Student: The target is a HEAT repeat domain-containing protein from Prevotella: MTAVETACADHWAARLARSHGAAEIDALCVECTGNEGLMNMVYQLMDSDDSRTATNALWLLNHLPKSEDVWLETHRADLIARTVAEEVSGRRRMLLCLVSRLPFGADDVRIDLLNFCFDHALQPRETAACRALCVKLAYELCRHYPELLRELHITLREMMLDPLPPSVASAVMSVKRHLPKTWKV

The starting nanobody, numbered sequentially along its chain, is: QVQLVESGGGVVQPGRSLRLSCAASGSISSLDAVGWYRQAPGKQRELVASIRKSGSRTNYADSVKGRFTISRDNSKNTMYLQMNSLKPEDTAVYYCYALLILLEEENNFESEDYWGQGTQVTVSS

Tutor: Every structure and binding outcome here comes from prediction, not measurement.

Student: In the model, does F109Y tighten or loosen the complex?

Tutor: It tightens the modelled complex and becomes the current lead. In CDR3, F109 lies against the target's L149, R150 and H153, whereas tyrosine lies against H153 and K176. Contacts elsewhere shift too, so the hydroxyl's own contribution is unclear.

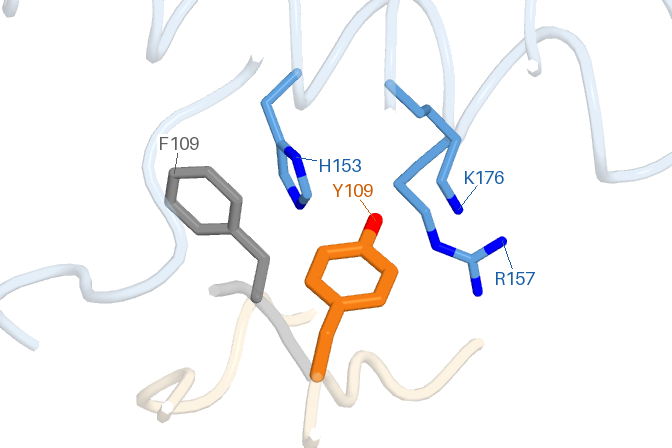
F109Y near target H153, R157 and K176, with the old binder overlaid on the new pose: old side chain gray, new orange, target residues blue. These views use one predicted model apiece and draw its polar contacts as dashes; the text goes by what most predictions agree on, which may be fewer bonds.

Student: Compared with the current lead, does E106F improve predicted binding?

Tutor: Yes, and it is carried forward. The CDR3 glutamate rests on the target's K181, while phenylalanine finds no lasting partner. The binder's Y109 now reaches target W183, so the benefit may come indirectly, through loop shape.

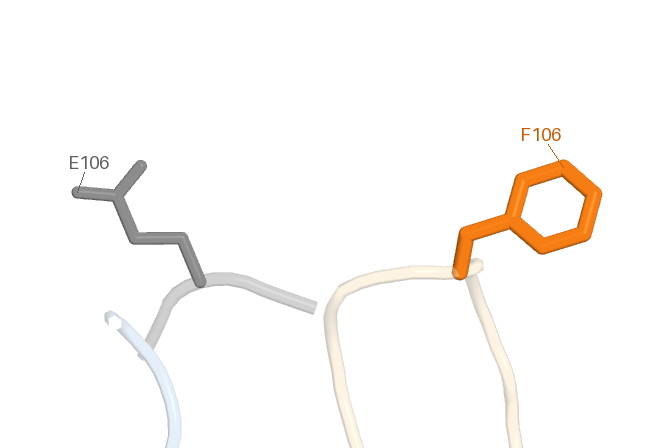
E106F with the old binder overlaid on the new pose, and no target residue close enough to draw.

Student: Is R57S likely to hurt the interaction?

Tutor: Yes, severely: the model can no longer place the binder reliably. In CDR2, R57 hydrogen-bonds to the target's N115 and lies against F118. Serine is probably too short to do either.

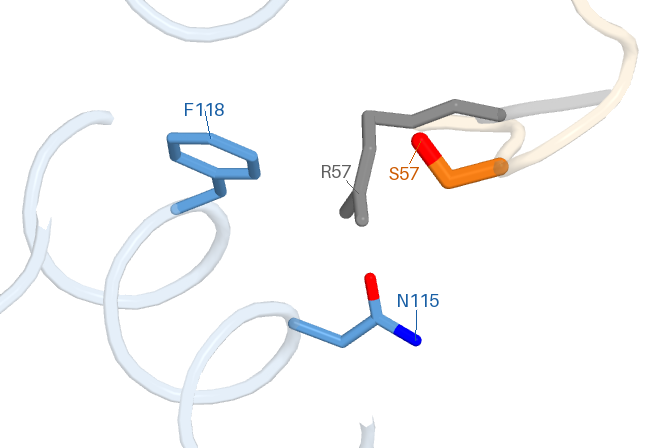
R57S with target N115 and F118.

Student: Suppose D113L were present. Would predicted binding be poorer?

Tutor: Yes, poorer. Both residues at this CDR3 position touch the target's L161, so a more hydrophobic side chain brings no evident reward. Elsewhere, binder E46 loses its salt bridge to target R125, which may contribute.

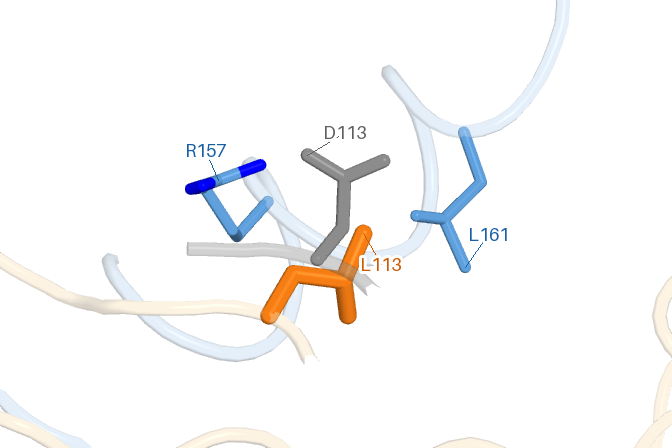
D113L with target R157 and L161.

Student: Does S111T improve recognition in the model?

Tutor: No, predicted recognition worsens. In CDR3, serine and threonine both touch and hydrogen-bond to the target's R157, so their contacts don't explain the decline. The extra methyl may crowd the loop.

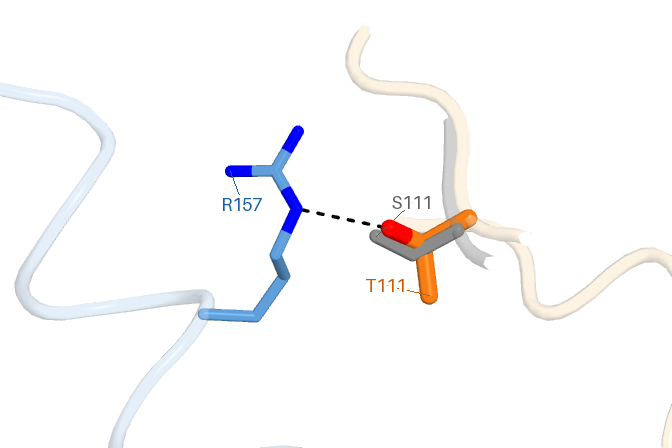
S111T with target R157.

Student: Is predicted binding preserved, improved or reduced after S111G?

Tutor: Roughly preserved, and the current lead stays. Glycine gives up the hydrogen bond and only grazes target R157, while binder F106 picks up target H153 and W183. This position seems to tolerate losing bulk better than gaining it.

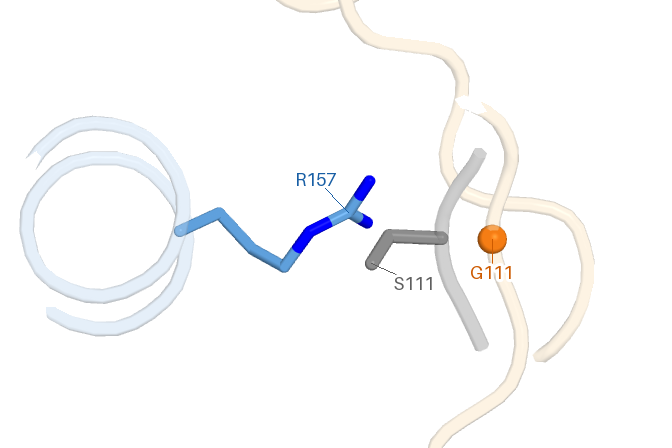
S111G with target R157.

Student: Does L99S tighten or loosen the modelled complex?

Tutor: It loosens it greatly, leaving no dependable predicted arrangement. L99 in CDR3 sits against the target's I154 and R157. A small polar serine probably cannot cover isoleucine and the hydrocarbon stem of arginine as leucine does.

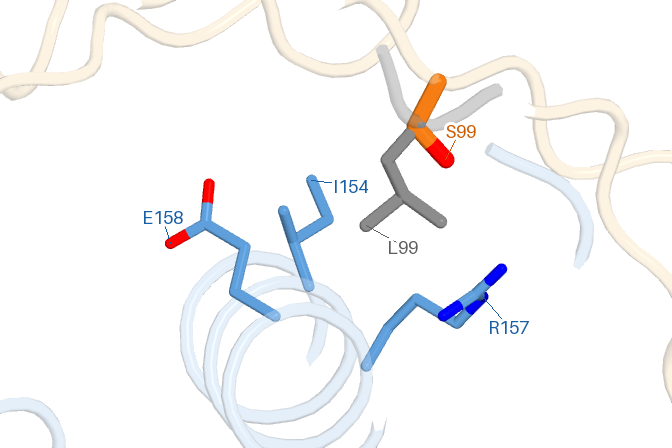
L99S with target I154, R157 and E158.

Student: Against the current lead, does D32G improve predicted binding?

Tutor: No, it declines sharply, and the binder's placement becomes uncertain. D32 in CDR1 forms a salt bridge with the target's R150 and touches I154. Glycine has no side chain for either role and may also make the loop floppier.

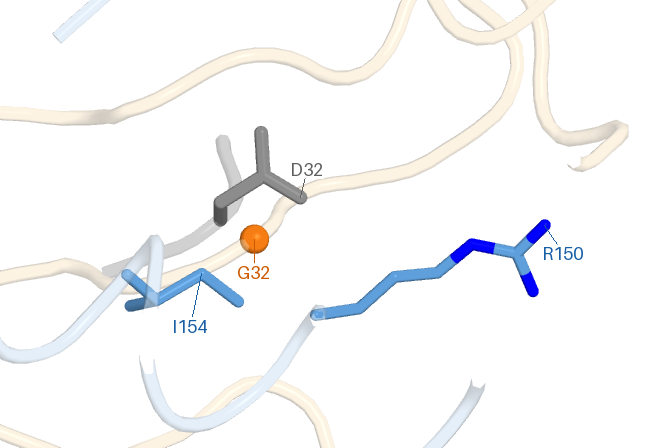
D32G with target R150 and I154.

Student: Is Y97T expected to hurt the interaction?

Tutor: Yes, badly, with no convincing complex predicted. At the base of CDR3, Y97 hydrogen-bonds to the target's E158 and rests on L161. Threonine is both smaller and polar near the backbone, and this variant alone cannot say which matters.

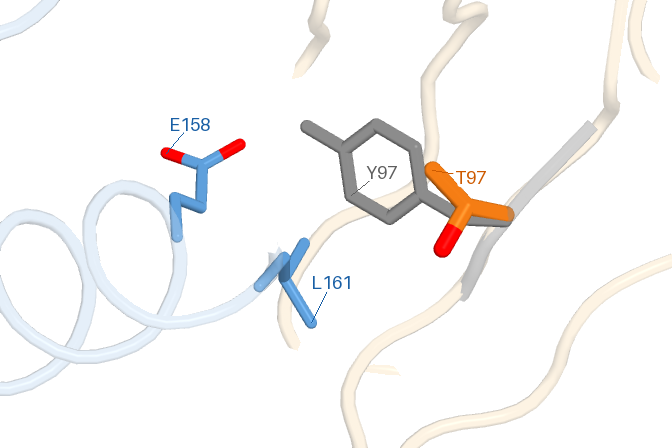
Y97T overlaid on the earlier design's pose, with target E158 and L161.

Student: With D32Y present, would the model give a poorer binder?

Tutor: Yes, far poorer, again without a reliable placement. Tyrosine lacks aspartate's charge for target R150 and may be too bulky beside I154. Together with glycine, it suggests that a compact polar side chain suits this spot.

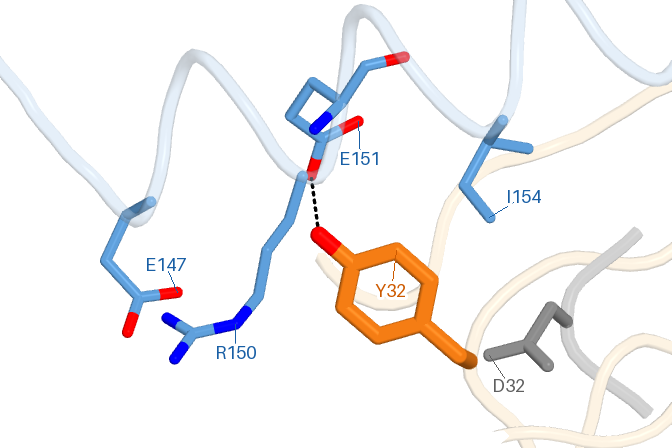
D32Y with target E147, R150, E151 and I154.

Student: Does L103Q confer better predicted recognition?

Tutor: No, much worse. This CDR3 leucine only brushes target R150, and glutamine makes no persistent contact. Other links vanish, including binder K65 with target D119 and binder Y97 with target E158. Such a marginal contact hardly explains the drop, so leucine may support the loop's shape.

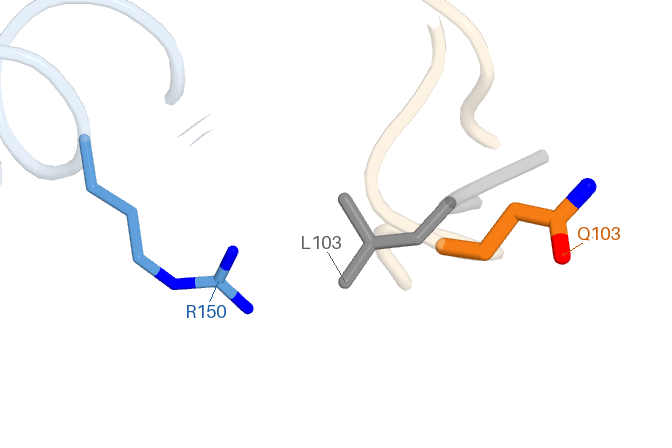
L103Q with target R150.

Student: After N107D, is modelled binding preserved, improved or reduced?

Tutor: Reduced. N107 in CDR3 leans on the target's K184, while aspartate only skims P180, K181 and T182. Despite the nearby lysines, the new negative charge gains no salt bridge.

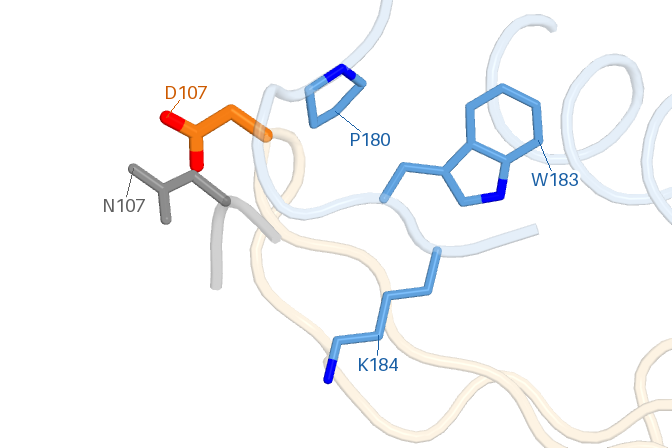
N107D with target P180, W183 and K184.

Student: Does R52N tighten or loosen the predicted complex?

Tutor: It loosens it drastically, and the model settles on no trustworthy fit. From CDR2, R52 forms salt bridges with the target's E151 and E158, hydrogen-bonds to T155 and the E151 backbone, and lies against I154. Short, neutral asparagine presumably cannot span this acidic stretch of helix.

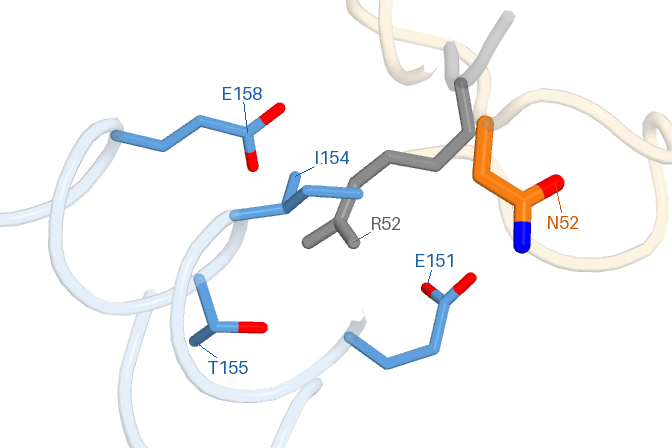
R52N with target E151, I154, T155 and E158.

Student: Is predicted binding with N107Q better than the current lead's?

Tutor: No, it is on a par, so the edit is not kept. Glutamine trades the contact with target K184 for a faint one with K181. That contact therefore seems dispensable, and aspartate's cost may come from its charge.

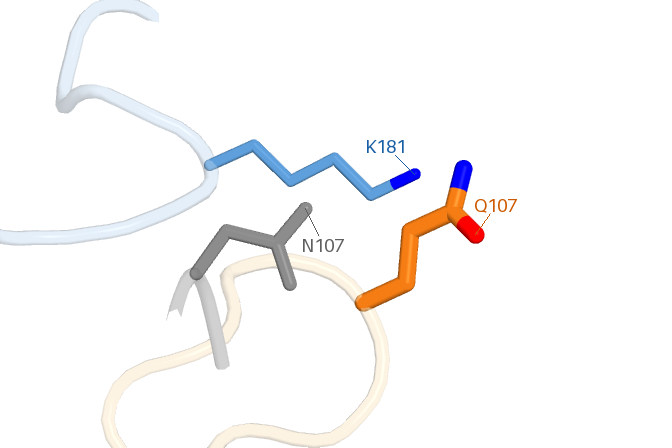
N107Q near target K181, with the old binder overlaid on the new pose.

Student: Is Y97V likely to hurt the interaction?

Tutor: No, it is predicted to help, and it becomes the current lead. Valine drops the hydrogen bond to target E158 and just grazes L161, while binder Y109 gains target K176. Neither the ring nor its hydrogen bond seems necessary. As valine and threonine are similar in shape, threonine's trouble is plausibly its hydroxyl, placed where a nonpolar group fits better.

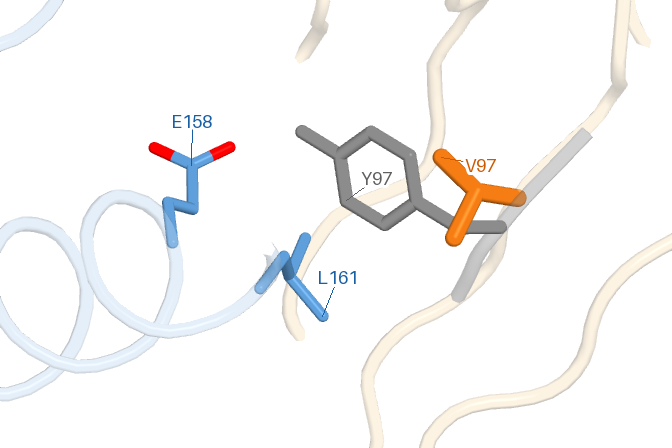
Y97V with target E158 and L161.

Student: Suppose Y109F were present. Would predicted binding be poorer?

Tutor: No, better, and the edit is kept. Tyrosine touches the target's H153, K176 and L179. Phenylalanine keeps these, adds L156, R157, M160 and M173, and hydrogen-bonds to R157 through its backbone. Without the hydroxyl, the ring can apparently settle among hydrophobic residues. This reverses F109Y, yet each step is favored in its turn, suggesting that the intervening edits change what suits this position.

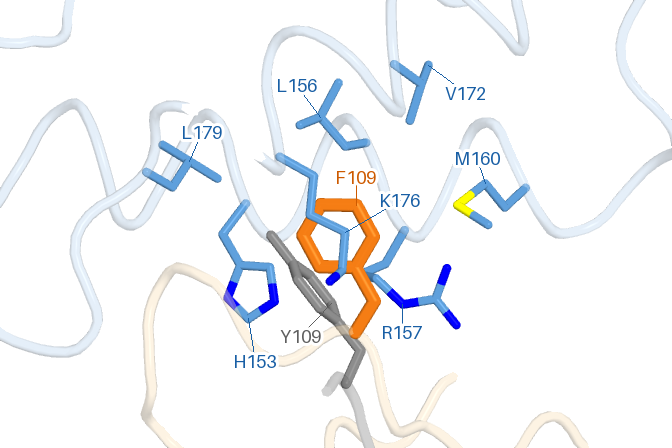
Y109F with target H153, L156, R157, M160, V172, K176 and L179.

Student: Which design comes out best overall?

Tutor: That variant, which differs from the start by Y97V+E106F. It is predicted to bind far better, with a confidently modelled interface. Its sequence is: QVQLVESGGGVVQPGRSLRLSCAASGSISSLDAVGWYRQAPGKQRELVASIRKSGSRTNYADSVKGRFTISRDNSKNTMYLQMNSLKPEDTAVYYCVALLILLEEFNNFESEDYWGQGTQVTVSS

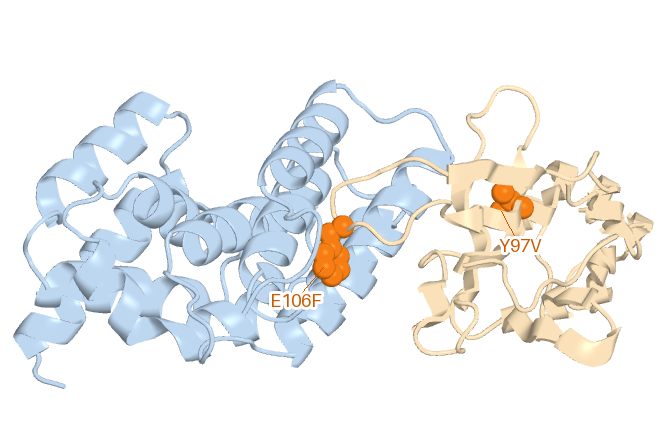
The whole final complex, target pale blue and binder pale orange, with side chains that differ from the start as orange spheres.

Student: What does this target want from a binder?

Tutor: The predictions favor long, positively charged side chains in CDR2: R52 across the target's E151 and E158, and R57 against its N115 and F118. The binder's framework also takes part, with E46 pairing with target R125 and K65 with target D119, though neither is edited.

In CDR3 they favor hydrophobic residues: V97 beside target L161, L99 against target R157 and E158, and F109 among target L156, M160, M173 and L179. Binder F106, initially without a steady partner, ends up against the target's P146, L149, R150, P180, T182 and W183.

They also favor keeping the binder's L103 and D113, a neutral amide at 107, and serine or glycine at 111. Aspartate is the best of the residues tried at 32, although its salt bridge to target R150 is absent from the final model.

The changes to avoid, by these predictions, are shortening either CDR2 arginine, putting small polar residues at 97 or 99, making 103 polar, adding negative charge at 107, branching at 111 and leucine at 113.